# Design review: a minibinder against a DUF6883 domain

A tyrosine set in a loop, beside an aspartate, is the most distinctive residue of this site on a DUF6883 domain-containing protein from the Terrabacteria group. The site also takes in strands and helices that mix nonpolar and charged side chains.

Target sequence: MNAPARLEFPIAKAQYLFSSAAEAGVGGDKQKFWREVMGFESPEAIRDAIIAQISLELLQPVGQNDYGERYQAIILVTGRSGVSWQIRTGWIVLFGEDIARFVTAFPQRFGRQQ

Starting binder sequence: MTRTEKIISDFREFVRQQKASGKWNPEDESIEDARFRFEEAFGISTFDVPEFEEFLDQLAKEV

Folding the sequences together gives this model.
């Protein structure tokens, strides 16, 4: 009933993960992680890797905010470098909608595999 | 107030607060950086919000 019916992940969100440090130095850790640690070569590759591992069944509700119902999913993503990390993904279902819209993604505090 | 108007209003206030506190500096950082911080902090997506891109373009000129 309250579960979202589909996912949306705009390419601009992947572009931010891919290039954030290049514009202003803010969030440099994001660019370094996705491009250097994981070895993704494009924003599209990041989005594809996340989408390949995400599913509606993995979304766990984590409470409401002023805009809607928040969800998260922790997924295992393997980069072009062959390195795998547990990635926490954040999603929002705006009130009155049934679409989980991508908010952000980042490595788990203890998500690095060795 | 429509959902779009609320989101725009909240983002404008967020940018004002970030600038006033020194956490976001328009001379060194983009409005898109502020947009993504807003989304992470408030748990929202603005990319399918009508009129938001036009609003961003205008706000970037003001700051």
């Amino acid at each position: 009933m309250n579960a979202p019916a589909r996912l949306e992940f705009p390419i601009a969100k992947a572009q931010y993960l891919f290039s954030s440090a290049a514009e202003a130095g803010v969030g440099g850790d994001k660019q370094k992680f996705w491009r250097e640690v994981m070895g993704f070569e494009s924003p599209e590759a990041i989005r594809d890797a996340i989408i390949a591992q995400i599913s509606l069944e993995l979304l766990q509700p984590v409470g409401q905010n002023d805009y809607g119902e928040r969800y998260q999913a922790i997924i295992l993503v393997t980069g072009r470098s062959g390195v795998s990390w547990q990635i926490r993904t954040g999603w929002i279902v705006l009130f009155g909608e049934d679409i989980a819209r991508f908010v952000t993604a980042f490595p788990q505090r203890f998500g690095r595999q060795q | 107030m429509t959902r779009t108007e609320k989101i725009i209003s909240d983002f404008r206030e967020f940018v004002r607060q970030q600038k006033a506190s020194g956490k976001w500096n328009p001379e060194d950082e983009s409005i898109e950086d502020a947009r993504f911080r807003f989304e992470e902090a408030f748990g929202i997506s603005t990319f399918d919000v009508p009129e938001f891109e036009e609003f961003l373009d205008q706000l970037a000129k003001e700051v």

All structures and changes in binding described here are computed, and none has been checked by experiment. Each variant edits the incumbent, meaning the best design so far, and edits always refer to the binder. The first incumbent is the 63-residue starting design, which has no reliable modelled placement on the target.

## 1. R3→L + D48→N

Given R3→L + D48→N, the variant is expected to far surpass the incumbent in binding. The binder now takes a definite position: L3, in its first helix, lies against target Y67 and L94, while its loop residue N48 hydrogen-bonds to target E8. Leucine plausibly suits that nonpolar patch better than arginine, and asparagine may relieve repulsion between acids, but neither edit is isolated. Both carry forward.

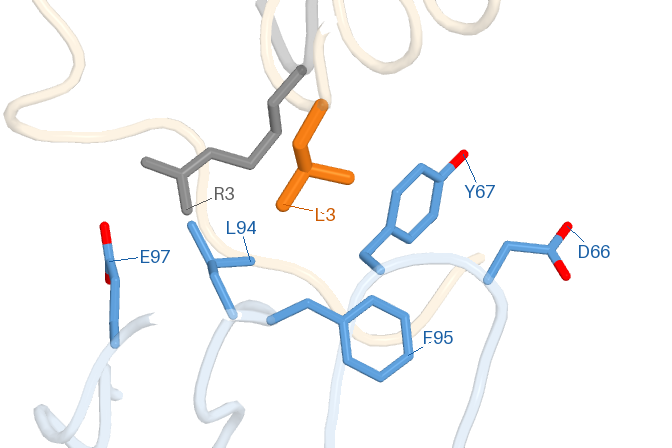
R3→L, with the old side chain in gray, the new one in orange, and target D66, Y67, L94, F95 and E97 in blue. In every panel, a dashed line is a polar contact in that particular model; some don't hold up in repeat predictions, and the text doesn't count them.

## 2. L3→I + D10→A

The prediction is that L3→I + D10→A greatly weakens binding. In the incumbent, both first-helix residues touch target Y67, and D10 also hydrogen-bonds to it; the variant cannot be placed reliably. Alanine cannot make that bond, and isoleucine branches closer to the backbone than leucine, so either could be responsible. Neither is kept.

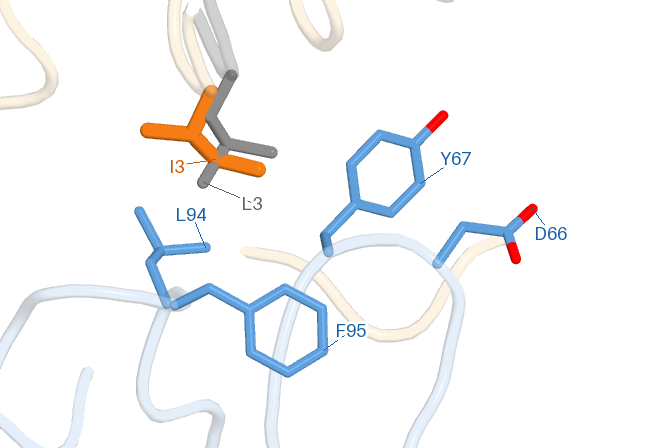
L3→I near target D66, Y67, L94 and F95.

## 3. I7→L

The modelled affinity of the I7→L variant comes out behind the incumbent's. This first-helix position still meets target Y67, but binder I44 loses contact with target L94. Moving the branch point may disturb the neighboring packing even though size and chemistry hardly change. I7 stays.

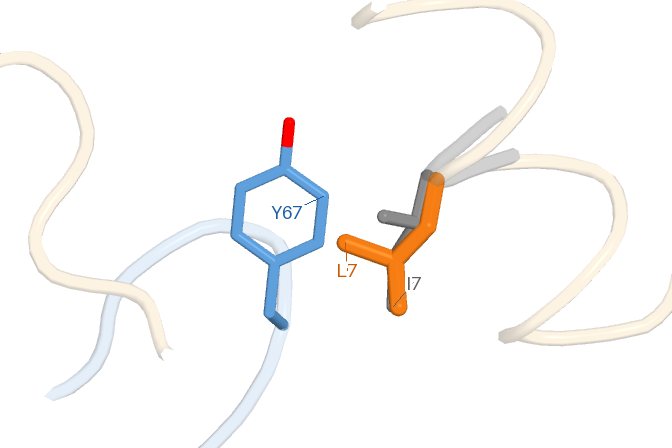
I7→L beside target Y67.

## 4. E40→M

Bearing E40→M, the binder is predicted to bind much less strongly. E40, in the second helix, forms a salt bridge with target K30 and a hydrogen bond to target T104. Methionine still touches T104 but makes neither polar interaction, and binder S45 parts from target R101. The position appears to need the carboxylate, and E40 is retained.

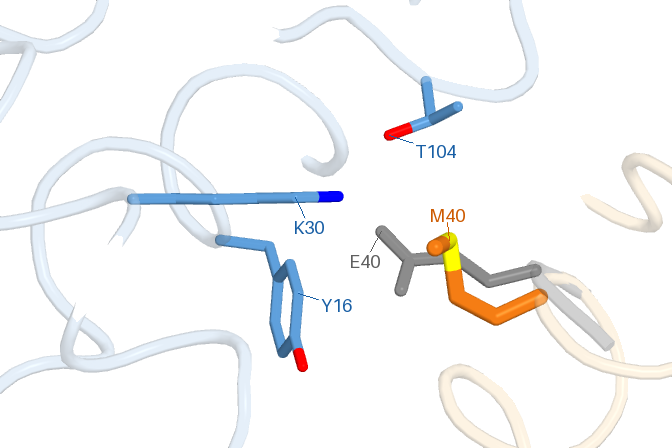
E40→M with target Y16, K30 and T104.

## 5. F36→N + F42→K

With F36→N + F42→K, the variant is expected to fall short of the incumbent in binding. Both positions lie in the second helix. F36 spans target A12, K13 and Y16, whereas asparagine reaches only Y16. K42 preserves the backbone hydrogen bond to target N65 and the contact with target Y67. Binder E40 gains a hydrogen bond to Y16, while binder N48 loses its bond to target E8. Reduced coverage at position 36 is a plausible but unisolated cause, and both edits are dropped.

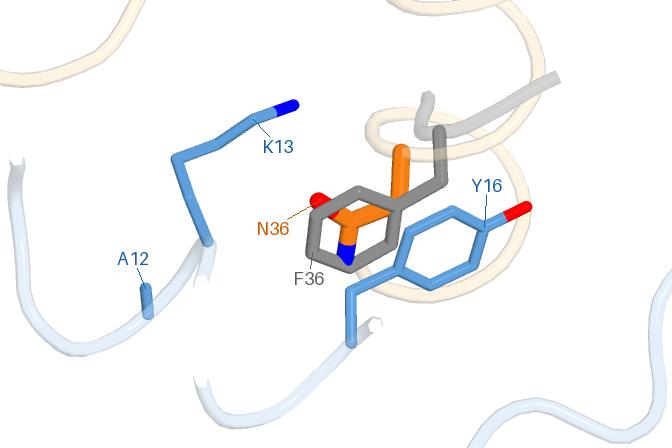
F36→N facing target A12, K13 and Y16.

## 6. F36→W

The computed effect of F36→W is weaker binding. Tryptophan keeps target Y16 but loses target A12 and K13, just as asparagine does. Since a larger aromatic and a small polar residue give up the same contacts, phenylalanine's particular shape seems to matter. F36 stays.

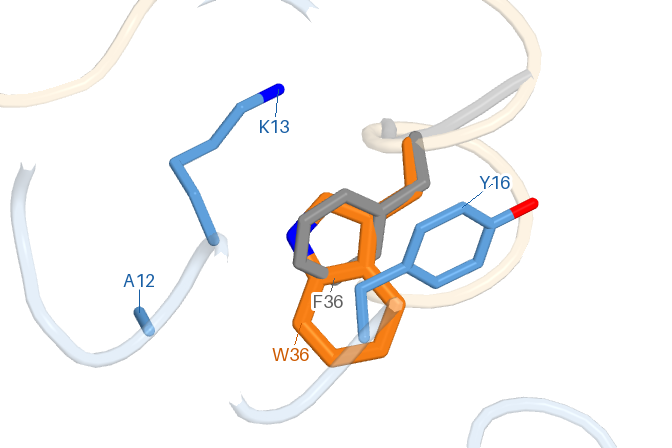
F36→W facing target A12, K13 and Y16.

## 7. K6→M + F47→S

The predicted affinity of the K6→M + F47→S variant comes out far behind the incumbent's. In the first helix, M6 rests against target D66 and Y67 as lysine does. In the loop, S47 keeps contact with target P10 and the backbone hydrogen bond to target R101, but no longer reaches target A12 or K13. Both the missing ring and the missing positive charge near D66 could contribute. Neither edit is kept.

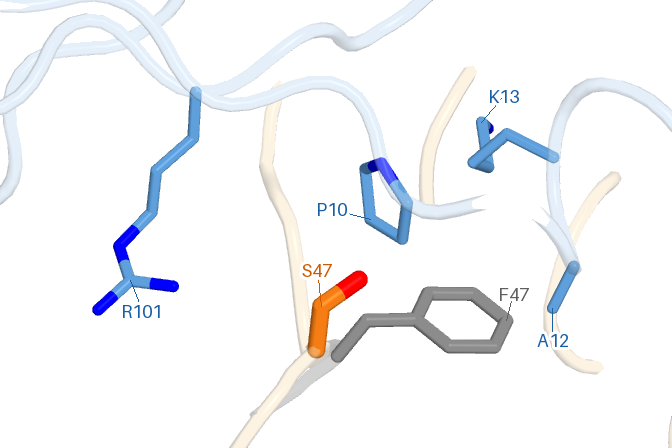
F47→S with target P10, A12, K13 and R101.

## 8. L3→I + S45→L

Carrying L3→I + S45→L, the binder is predicted to bind far less strongly. The incumbent sets L3 against target Y67 and L94, and its loop residue S45 against target R101; the variant has no dependable placement to compare. Leucine may crowd the serine's space, but L3→I also appears in variant 2, which is similarly unplaced, so the cause is unresolved. Both edits are discarded.

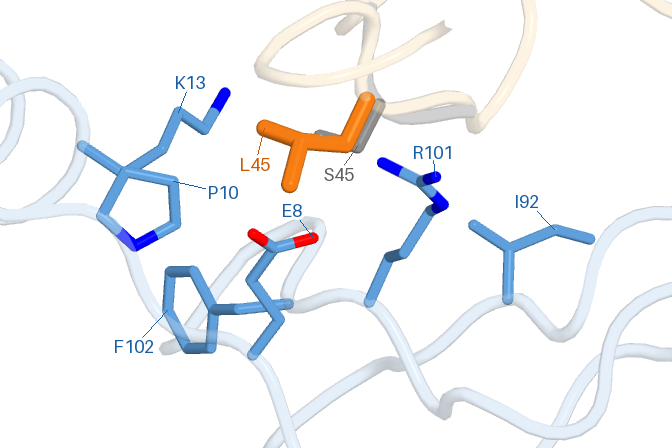
S45→L among target E8, P10, K13, I92, R101 and F102.

## 9. K6→L

Given K6→L, the variant is expected to trail the incumbent in binding. Leucine maintains contact with target Y67 but loses target D66. Lysine probably fits better because its long chain can lie along the ring while bringing a positive charge toward the acid. K6 stays.

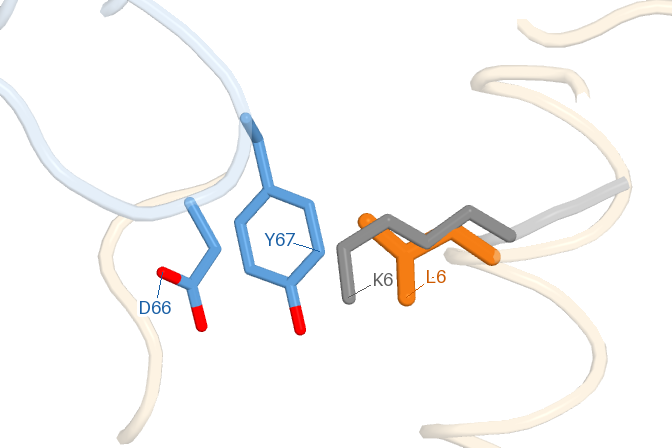
K6→L beside target D66 and Y67.

## 10. S45→I

The prediction is that S45→I sharply weakens binding. Serine sits against target R101, and this edit alone leaves the binder without a credible position. Together with variant 8, that suggests the loop cannot accommodate a bulky nonpolar side chain here, although there is no reliable structure to show a clash. S45 is retained.

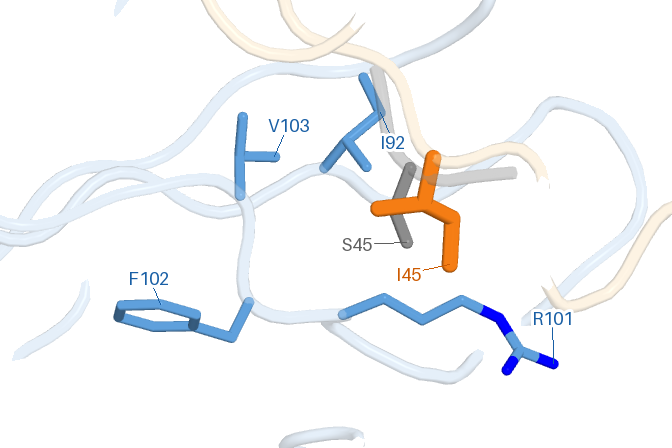
S45→I near target I92, R101, F102 and V103.

## 11. I7→H + F47→D

The computed affinity of the I7→H + F47→D variant falls far behind the incumbent's. H7 still touches target Y67. D47 gains a salt bridge with target K13 but gives up the ring's packing and the backbone bond to target R101. The losses spread: binder F42 leaves target Y67, binder I44 leaves target L94, and binder N48 loses its hydrogen bond to target E8. The new charge pair apparently cannot repay this disruption, whichever edit drives it. Both are dropped.

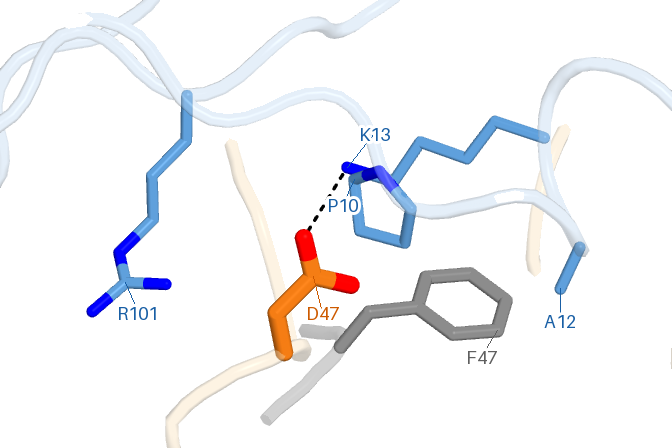
F47→D with target P10, A12, K13 and R101.

## 12. E39→D

Bearing E39→D, the binder is predicted to bind more strongly. Either acid at this second-helix position forms a salt bridge with target K13, so the contacts do not explain the gain. One possibility is that the shorter aspartate gives up less freedom of motion on pairing. D39 carries forward in the new incumbent.

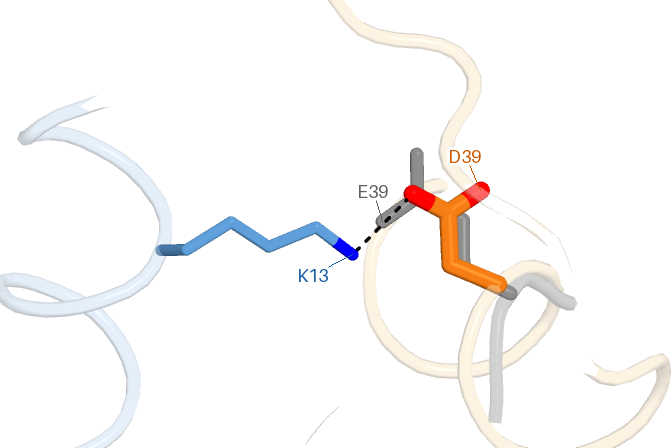
E39→D beside target K13.

## 13. R35→A + I44→V

With R35→A + I44→V, the variant is expected to fall far short of the incumbent in binding. Loop residue I44 touches target Y67 and L94, while the shorter valine reaches only Y67. The binder also loses a salt bridge from K6 to target D66, the backbone bond from F47 to target R101, and N48's packing against target E8. Position 35, in the second helix, has no persistent target contact with either side chain, but could matter through the binder's own structure. Neither edit is isolated, and neither is kept.

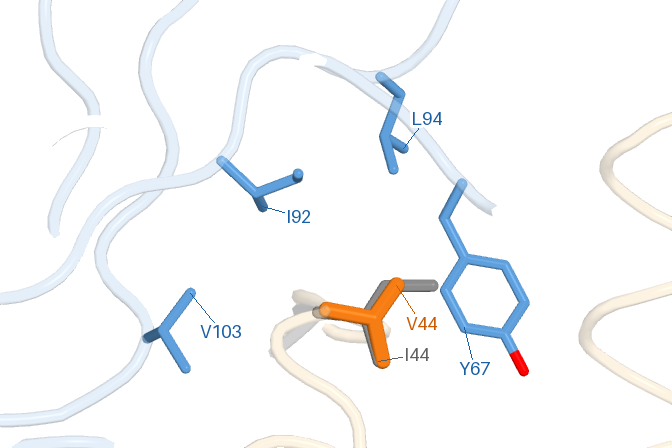
I44→V among target Y67, I92, L94 and V103.

## 14. F36→L + F42→R

The prediction is that F36→L + F42→R leaves binding about unchanged. L36 keeps target Y16 but loses target A12 and K13. R42 preserves the phenylalanine's contacts and adds a salt bridge to target D66 and a hydrogen bond to target Y67, while binder K6 loses its own bridge to D66. Binder E40 trades packing against target T104 for packing and a hydrogen bond with Y16. Gains and losses may roughly cancel, and the incumbent stands.

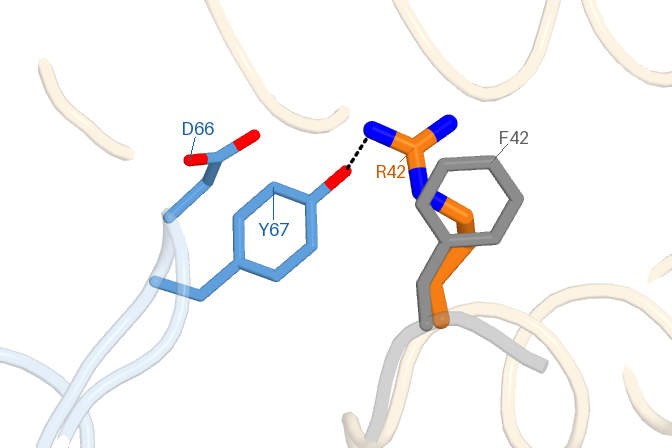
F42→R beside target D66 and Y67.

## 15. E32→Q

The modelled affinity of the E32→Q variant comes out behind the incumbent's. Neither side chain at this second-helix position consistently touches the target, so contacts offer no explanation. The charge might act at longer range or help support the helix. E32 stays.

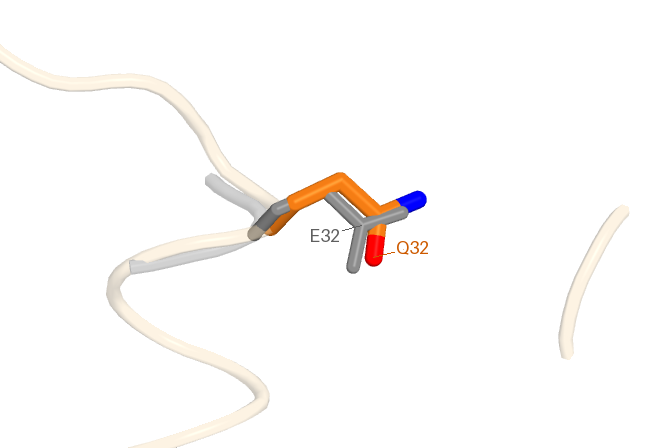
E32→Q, with no target residue close enough to be drawn.

## 16. I44→V + F47→Q

Carrying I44→V + F47→Q, the binder is predicted to bind less strongly. Valine again fails to reach target L94. Q47 holds target P10 and K13 and the backbone bond to target R101, but loses target A12. Binder S45 gains a hydrogen bond to the backbone of target F102, while binder K6 loses its bridge to target D66 and binder N48 separates from target E8. The setback is milder than in variant 13, hinting that valine alone does not account for that result. Both edits are discarded.

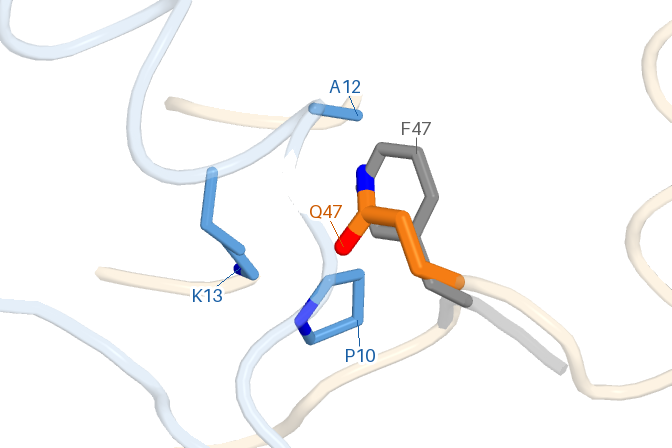
F47→Q with target P10, A12 and K13.

## 17. I7→L + F47→Q

Given I7→L + F47→Q, the variant is expected to lag far behind the incumbent in binding. L7 remains against target Y67, and Q47 again misses target A12. Binder S45 gains the bond to target F102 as binder N48 leaves target E8. I7→L is unfavorable by itself in variant 3, so separate penalties may be accumulating. Neither edit is kept.

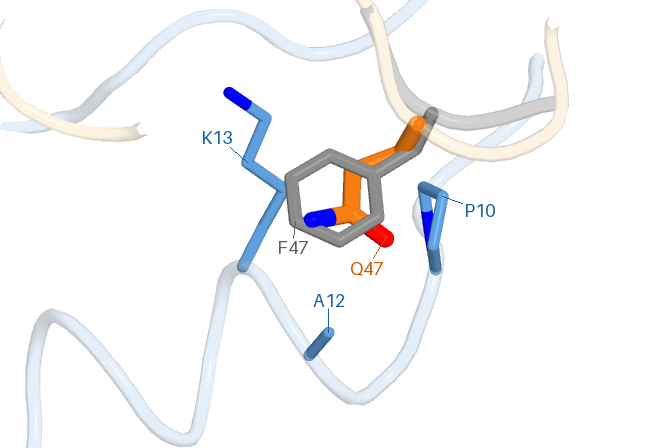
F47→Q near target P10, A12 and K13.

## 18. F47→Q

The computed effect of F47→Q alone is weaker binding. It reproduces the changes shared by variants 16 and 17: contact with target A12 disappears, binder S45 bonds to the backbone of target F102, and binder N48 releases target E8. The ring therefore seems both to cover the target helix and to position the binder's loop. The loss is smaller than in variant 17, consistent with an added cost from I7→L there. F47 stays.

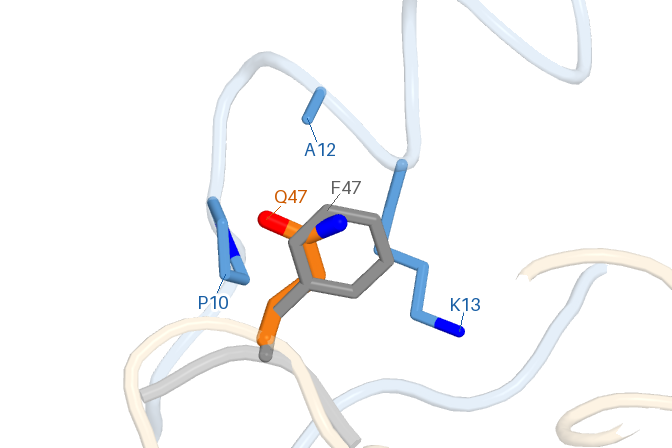
F47→Q facing target P10, A12 and K13.

## The resulting design

The best design overall is variant 12, which carries R3→L + E39→D + D48→N. Its modelled interface is confident, and it is predicted to bind far better than the start.

Final binder sequence: MTLTEKIISDFREFVRQQKASGKWNPEDESIEDARFRFDEAFGISTFNVPEFEEFLDQLAKEV

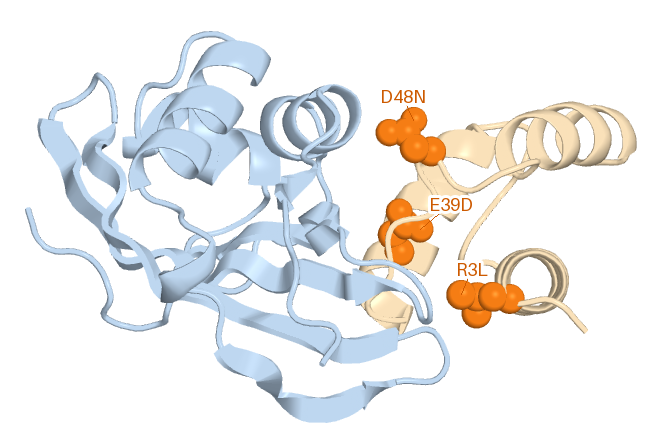
The whole final complex, with the target in pale blue, the binder in pale orange, and side chains that differ from the start as orange spheres.

## What this target wants from a binder

The predictions favor surrounding target Y67 with closely fitted side chains: binder L3, I7, F42 and I44 supply nonpolar surface, D10 supplies a hydrogen bond, and K6 lies along the ring while pairing with target D66. Binder I44 also reaches target L94, and binder F42 and G43 make backbone hydrogen bonds to target N65. Arginine at binder position 42 looks tolerable, though it is seen only alongside F36→L.

Over target A12 and K13, the predictions favor phenylalanine at binder positions 36 and 47; every replacement tried at either loses A12. They also favor acids facing the target's lysines, with D39 opposite K13 and E40 opposite K30 and T104. In the binder's loop, they favor a small S45 beside target R101 and a neutral N48 beside target E8, although N48 shares its credit with L3.

The edits to avoid are those that add nonpolar bulk at binder position 45, remove the acid at 40, or replace the lysine at 6 with a nonpolar residue. Even conservative edits deserve caution: I7→L and E32→Q each weaken predicted binding, the latter without any lasting contact with the target.